Interviewer: The target is a CBS domain-containing protein from Bacteroidota, possibly a single domain of it: MENITVILEQKQPHFNRISPQSTVSDALCRMACLQADYLIVMDEDDQFLGLITDHDIATRVIFHNKDFHAVTVRSVMNTQLPIAETAQSVEDCMKLMKSHHVRYIPVFREHSFAGIISAQDILEEAVRQRQDIFDENVERGRALSNPY

The starting design is a 75-residue minibinder: MYEELKKRIMSKYKDSSPEQQKNAERIVNLMVFMLDVMPDESPEKRAAQAEKLMALAKKHGLDILVKEIRKAILN

A model of the two together, with the target as the first chain:
Amino acid sequence: MENITVILEQKQPHFNRISPQSTVSDALCRMACLQADYLIVMDEDDQFLGLITDHDIATRVIFHNKDFHAVTVRSVMNTQLPIAETAQSVEDCMKLMKSHHVRYIPVFREHSFAGIISAQDILEEAVRQRQDIFDENVERGRALSNPY
Amino acid sequence: MYEELKKRIMSKYKDSSPEQQKNAERIVNLMVFMLDVMPDESPEKRAAQAEKLMALAKKHGLDILVKEIRKAILN
Repeated sequence: MENITVILEQKQPHFNRISPQSTVSDALCRMACLQADYLIVMDEDDQFLGLITDHDIATRVIFHNKDFHAVTVRSVMNTQLPIAETAQSVEDCMKLMKSHHVRYIPVFREHSFAGIISAQDILEEAVRQRQDIFDENVERGRALSNPY
Repeated sequence: MYEELKKRIMSKYKDSSPEQQKNAERIVNLMVFMLDVMPDESPEKRAAQAEKLMALAKKHGLDILVKEIRKAILN
């Protein structure tokens, strides 16, 4: 069973979050302080609302010469991301990212938000899974030909 | 987007064993995912990702693929 839970376990326990009422200026400051490429937009009840990325801010606010001191996170955040469940595989997530042309996927465990998985996270785990199969199939003096 | 690159690389393994072709395709799919989904990564992150893919290809004896990854991602 090769699901994405291991990725989420490496990334909990803290979400780099921001309020939808915050300004884009606040988001940029927080990203800089946290050295983060994105922030998770959550409401007062800890419900996931969307994602705001540095790329989205650059393309939707800065490039269009909007006042990022006045523009809210809510007005810019991405709410159209495809959603994954924790039981899905790395391969399932690769397909979702490729087909929807997205680099981030929100993940839910049943009905609870469990975190964000990035394309980088998926790539690293896909490589690790292929290395682990190779290493685990090796015994002293015997090579396994199991290709997966 | 990168379908022609994948076809060209896989054609170089057409006479290889089924196992080698399968392993090559798995790594090529990761390379294509990186190129297609992550085009704006920093040079440092791209280099680190490329090194991981090349190391994996080398473990499977896929020397042609090591050279192709270096060319596609680092050059």

Where do they meet?

Designer: Binder helices 2 and 3 cover a mostly helical site. Target Met94, Met97, Ala119, Ile122, Leu123, Ala126 and Val127 form a nonpolar patch, bordered by Lys98, Arg103, Gln120, Glu124, Arg130, Phe134 and Asp135. All structures and binding outcomes here are computed, not measured. Each candidate is compared with its parent, the best design so far.

Interviewer: What does Asp36Glu/Glu41Asp/Leu56Phe do?

Designer: It comes out behind in the prediction. Binder Glu36 and Asp41 form salt bridges with target Lys98 and Arg103, but Phe56 loses leucine's contact with target Gln131. The binder shifts, and its Leu30 leaves target Met94 and Arg130. Lost packing may outweigh the new charge pairs.

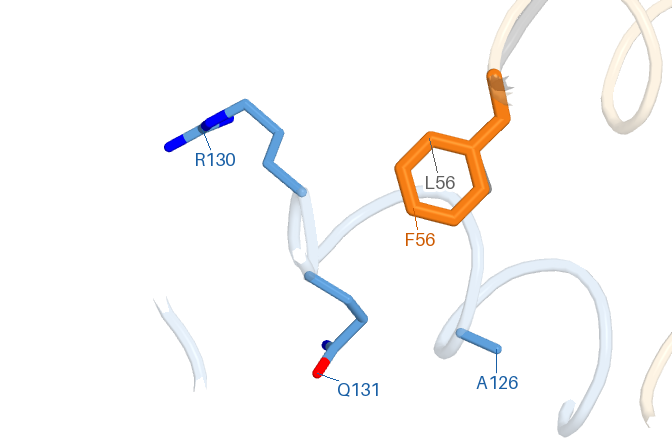
Leu56Phe near target Ala126, Arg130 and Gln131, with the old binder laid onto the new pose (old side chain gray, new orange, target blue). Throughout, dashed lines are the polar contacts of just the one model drawn; the text goes by what most predictions agree on, which may be fewer bonds.

Interviewer: And Met38Ile/Lys59Val?

Designer: This is expected to hurt. Loop residue 38 trades target Gln120 for Arg103, while Val59, being uncharged, gives up the salt bridge to target Asp135. Binder Leu30 also loses packing, so the cause could be spread out.

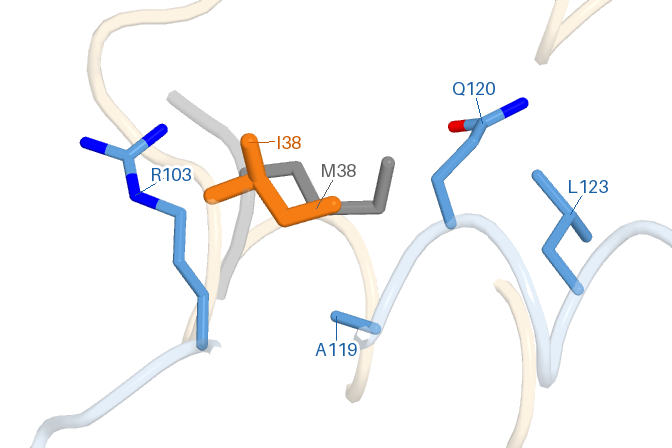
Met38Ile beside target Arg103, Ala119, Gln120 and Leu123.

Interviewer: What about Arg26Lys/Lys45Met?

Designer: Predicted binding is about the same. Lys26 keeps a positive side chain against target Arg130, and position 45 only grazes the target as either residue.

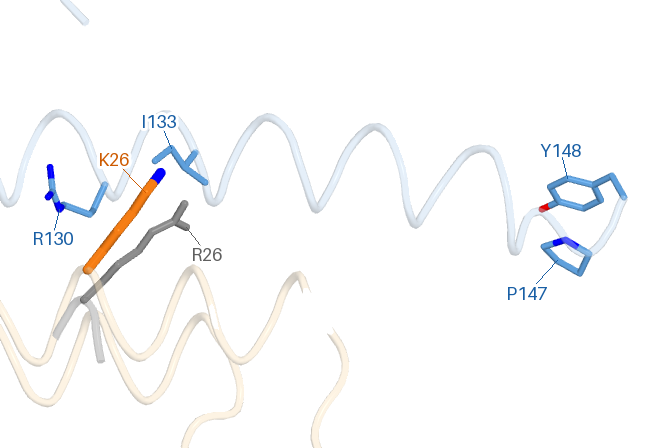
Arg26Lys with target Arg130, Ile133, Pro147 and Tyr148.

Interviewer: How does Leu30Tyr/Gln49Asn/Lys52Arg fare?

Designer: It comes out ahead in the prediction and becomes the parent. On helix 2, Tyr30 adds target Ile122 but leaves Val127 and Arg130. On helix 3, Asn49 preserves the hydrogen bond to target Gln120. Arg52 keeps the salt bridge to target Glu124 and now packs against it and Val127. That broader contact may contribute, though no mutation is isolated.

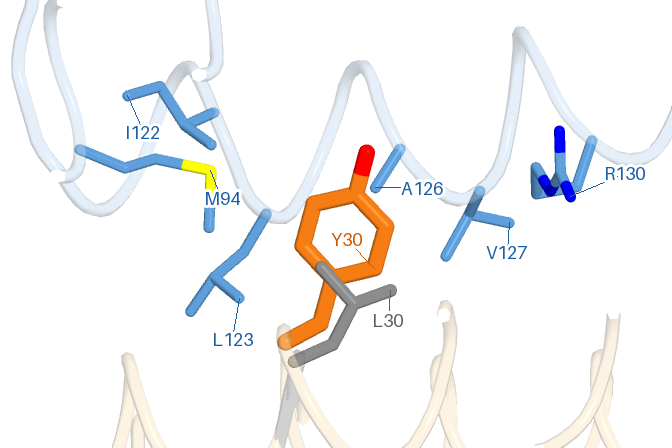
Leu30Tyr among target Met94, Ile122, Leu123, Ala126, Val127 and Arg130.

Interviewer: What happens with Phe33Trp/Asn49Thr/Arg52Val?

Designer: It is predicted to impair binding severely, leaving no reliable placement on the target. The parent's Phe33 nestles among target Met94, Met97, Ala119 and Ile122, where tryptophan may be too bulky. The polar links to target Gln120 and Glu124 are also at risk.

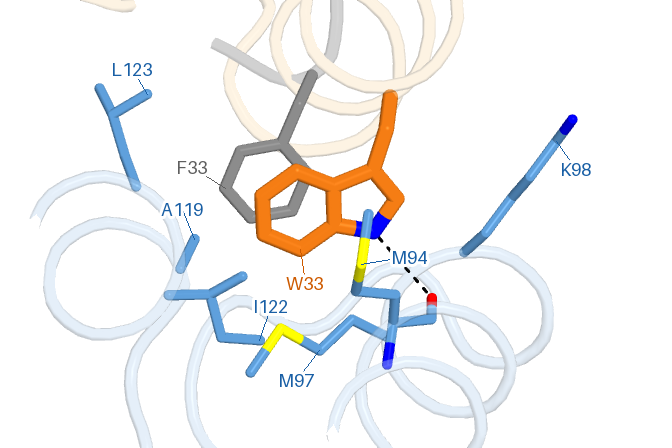
Phe33Trp near target Met94, Met97, Ala119 and Ile122.

Interviewer: And Asn23Asp/Arg26Ala?

Designer: The pair is predicted to improve binding and is carried into a new parent. Binder Asn23 only brushes target Arg130, whereas Asp23 forms a salt bridge with it. Ala26 removes a positive charge crowding the same arginine. Added attraction and reduced repulsion plausibly work together.

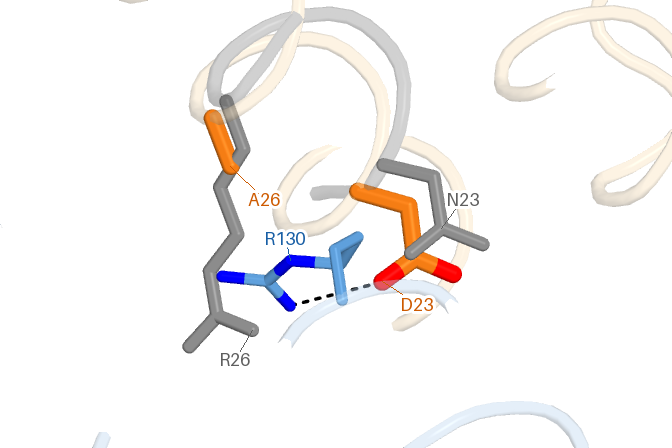
Arg26Ala and Asn23Asp around target Arg130.

Interviewer: What does Lys22Glu/Val28Ala change?

Designer: The prediction holds level. Neither original side chain steadily touches the target. Ala28 stays clear too, and Glu22 only skims target Arg130, probably too loosely for its charge to matter.

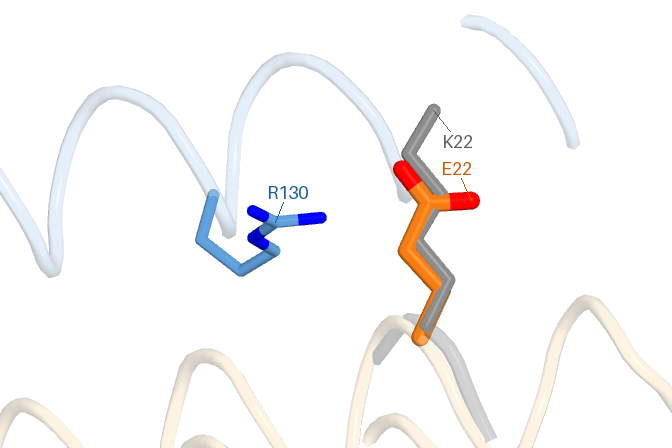
Lys22Glu with target Arg130.

Interviewer: How about Asp36Glu/Glu41Leu/Arg52Gln?

Designer: It falls far behind in the prediction, with no dependable bound arrangement. In the parent, Asp36 rests against target Lys98, while Glu41 and Arg52 pair with target Arg103 and Glu124. Neutralizing both charged partners is a likely cause.

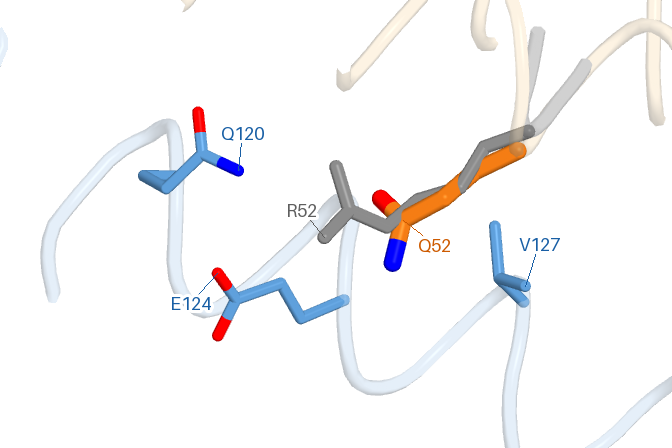
Arg52Gln near target Gln120, Glu124 and Val127.

Interviewer: And Asp36Glu/Val37Asp?

Designer: This is expected to hurt badly, and the binder's position becomes uncertain. The parent's Val37 packs against target Met97, Lys98 and Arg103. Despite those positive neighbours, the spot seems to need a nonpolar group, perhaps because burying aspartate costs it its surrounding water. Glu36 could share the blame.

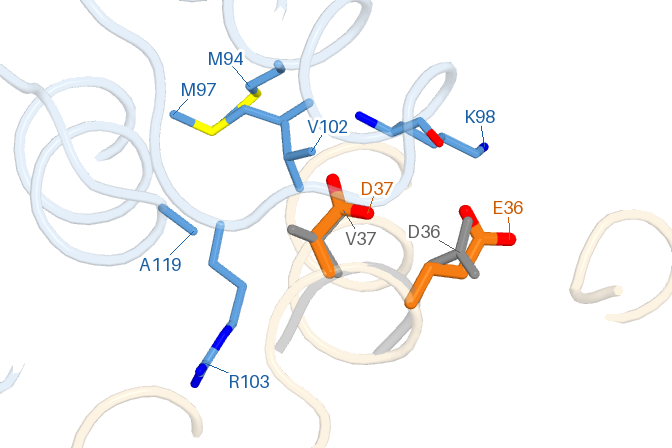
Val37Asp and Asp36Glu laid onto the earlier design's pose, near target Met97, Lys98 and Arg103.

Interviewer: What about Gln20Asp/His60Gly/Lys67Glu?

Designer: Predicted binding hardly moves. Binder positions 20 and 67 make no steady contact before or after. Gly60 gives up histidine's packing on target Arg130 and Phe134, but binder Asp23 and Ile27 now reach Phe134, which may compensate.

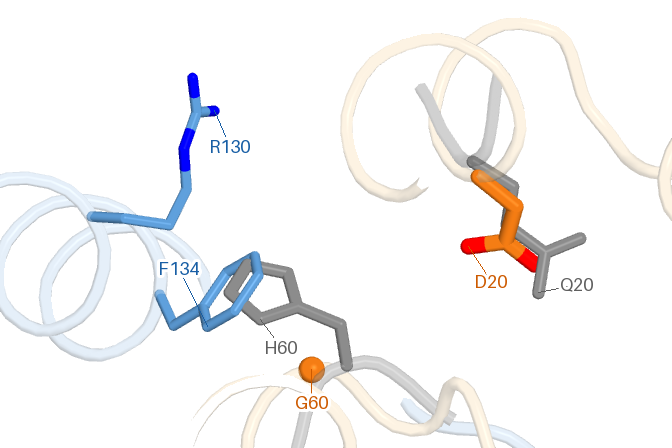
His60Gly and Gln20Asp with target Arg130 and Phe134.

Interviewer: How does Glu19Pro/Phe33Val/Leu56Lys do?

Designer: It comes out far behind in the prediction and has no convincing docked position. Valine would underfill the patch that Phe33 covers, and lysine brings positive charge to where Leu56 meets target Val127, Arg130 and Gln131. Proline could also disturb helix 2. Any of these might be responsible.

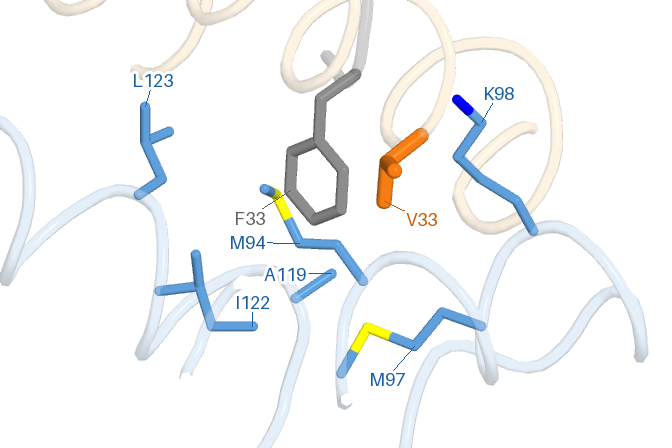
Phe33Val near target Met94, Met97, Ala119 and Ile122.

Interviewer: And Lys45Val/Lys58Arg?

Designer: No real change is predicted. The shorter Val45 nearly loses lysine's contact with target Gln120, suggesting that contact is dispensable. Binder position 58 stays off the interface.

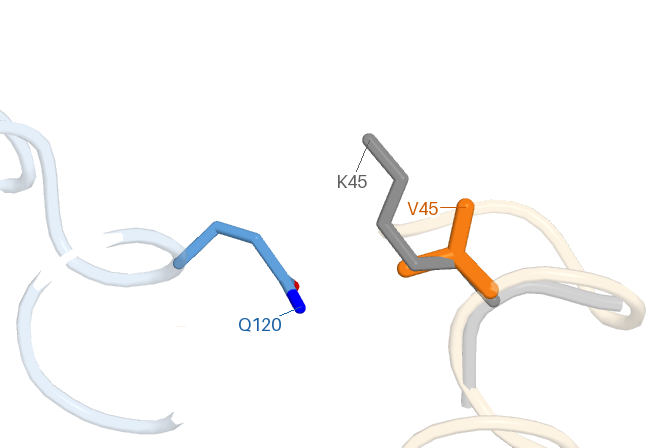
Lys45Val beside target Gln120.

Interviewer: What of Tyr30Leu/Lys45Val?

Designer: It ties with the parent in the prediction. Leu30 covers target Met94 and Ala126 just as Tyr30 does, and Val45 again barely reaches target Gln120. Tyrosine therefore looks unnecessary in this background, which hints that positions 49 or 52 supplied the earlier gain.

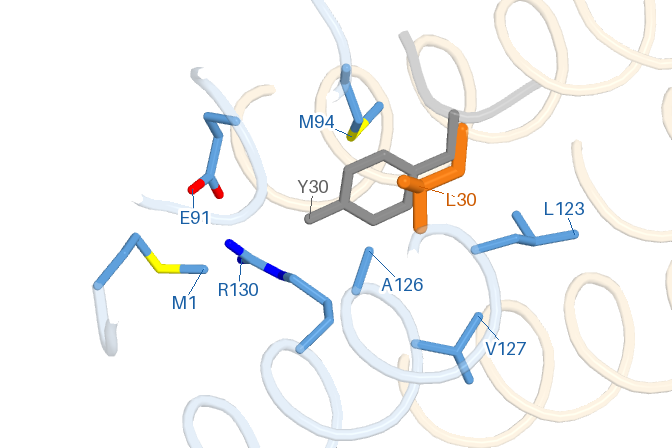
Tyr30Leu among target Met94, Leu123, Ala126 and Val127.

Interviewer: What does Asp23Tyr/His60Ile do?

Designer: It is predicted to impair binding sharply. Tyr23 swaps the salt bridge with target Arg130 for a hydrogen bond to target Asn137. Ile60 keeps target Phe134 but also leaves Arg130. Since glycine is tolerated at 60, the lost aspartate is the likelier culprit, although branched isoleucine may fit poorly.

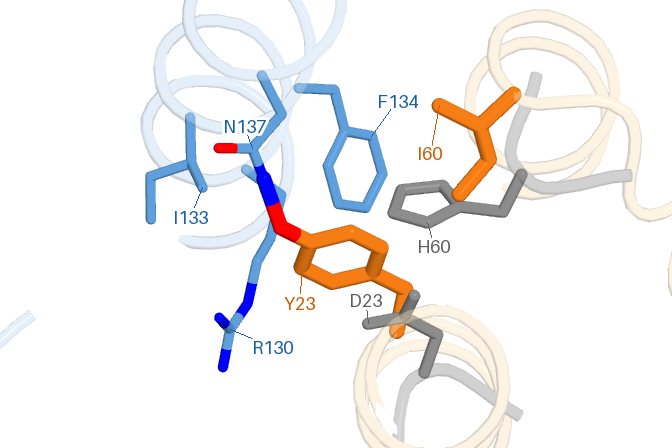
His60Ile and Asp23Tyr with target Arg130, Phe134 and Asn137.

Interviewer: And Lys45Arg/Leu53Met/Leu56Val?

Designer: Expect it to hurt, according to the prediction. Arg45 trades target Gln120 for a salt bridge with target Asp37, and Met53 settles against target Leu123. However, the smaller Val56 loses target Arg130, and binder Asn49 and Arg52 lose packing. Helix 3 may sit less snugly overall.

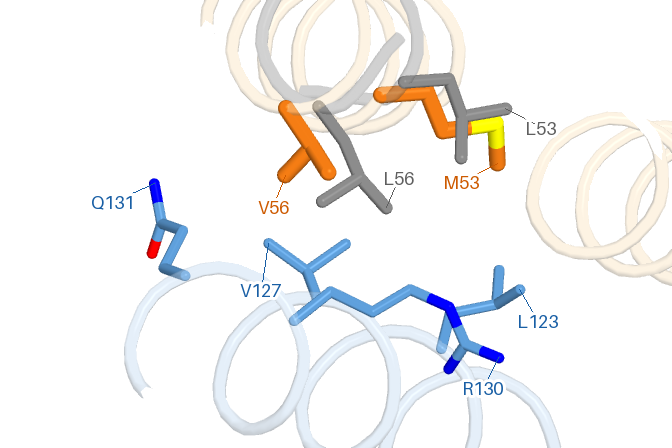
Leu56Val and Leu53Met near target Leu123, Val127, Arg130 and Gln131.

Interviewer: How about Glu3Met/Val37Pro?

Designer: The prediction puts it far behind, without a trustworthy complex. Methionine cannot keep the salt bridge from binder Glu3, on helix 1, to target Lys98. Proline lacks a backbone hydrogen-bond donor and may distort helix 2 where Val37 meets target Met97.

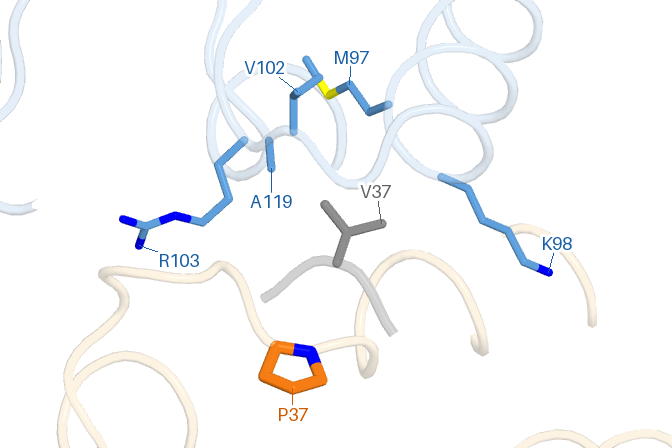
Val37Pro laid onto the earlier design's pose, near target Met97, Lys98 and Arg103.

Interviewer: And Met38His/Lys59Phe?

Designer: This is expected to hurt greatly, and no clear binding mode emerges. Histidine is more polar and less pliable than Met38, which lies against target Ala119 and Gln120. Phe59 cannot reproduce lysine's salt bridge to target Asp135. The two effects cannot be separated.

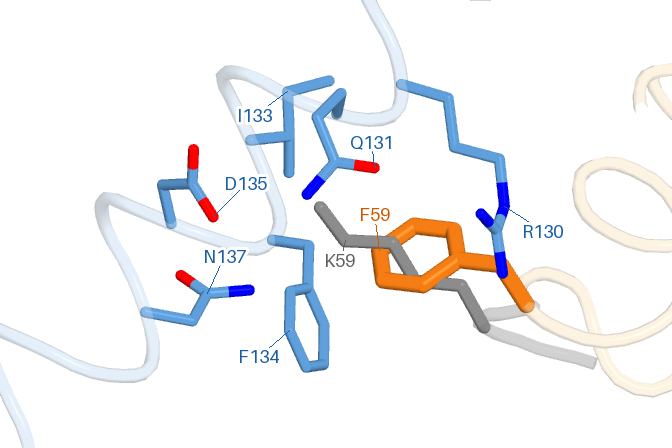
Lys59Phe near target Arg130, Phe134 and Asp135.

Interviewer: Which design is best overall?

Designer: The one carrying Asn23Asp/Arg26Ala/Leu30Tyr/Gln49Asn/Lys52Arg, which comes out far ahead of the start in the prediction, with a confidently modelled interface: MYEELKKRIMSKYKDSSPEQQKDAEAIVNYMVFMLDVMPDESPEKRAANAERLMALAKKHGLDILVKEIRKAILN

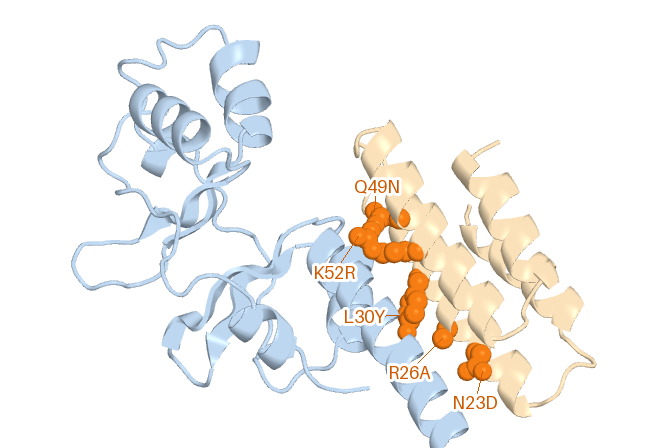
The final complex, with the target pale blue, the binder pale orange and side chains that differ from the start as orange spheres.

Interviewer: What does this target want from a binder?

Designer: The predictions favor a closely fitted nonpolar centre: binder Phe33 and Val37 around target Met97, Met34 on target Leu123, Met38 on target Ala119, tyrosine or leucine at 30, and Leu56 beside target Val127.

Around it, they favor complementary polar groups. Binder Asp23 pairs with target Arg130, alongside a small, neutral residue at 26. Binder Glu3 and Glu41 meet target Lys98 and Arg103, binder Arg52 and Lys59 meet target Glu124 and Asp135, and binder Asn49 hydrogen-bonds to target Gln120. Binder positions 20, 22, 28, 45, 58 and 67 look tolerant.

They disfavor resizing Phe33, replacing Met38 or Leu56, putting aspartate or proline at 37, removing those charge pairs, and gaining peripheral salt bridges at the expense of packing. Because the mutations come in groups, each single-position preference remains an inference.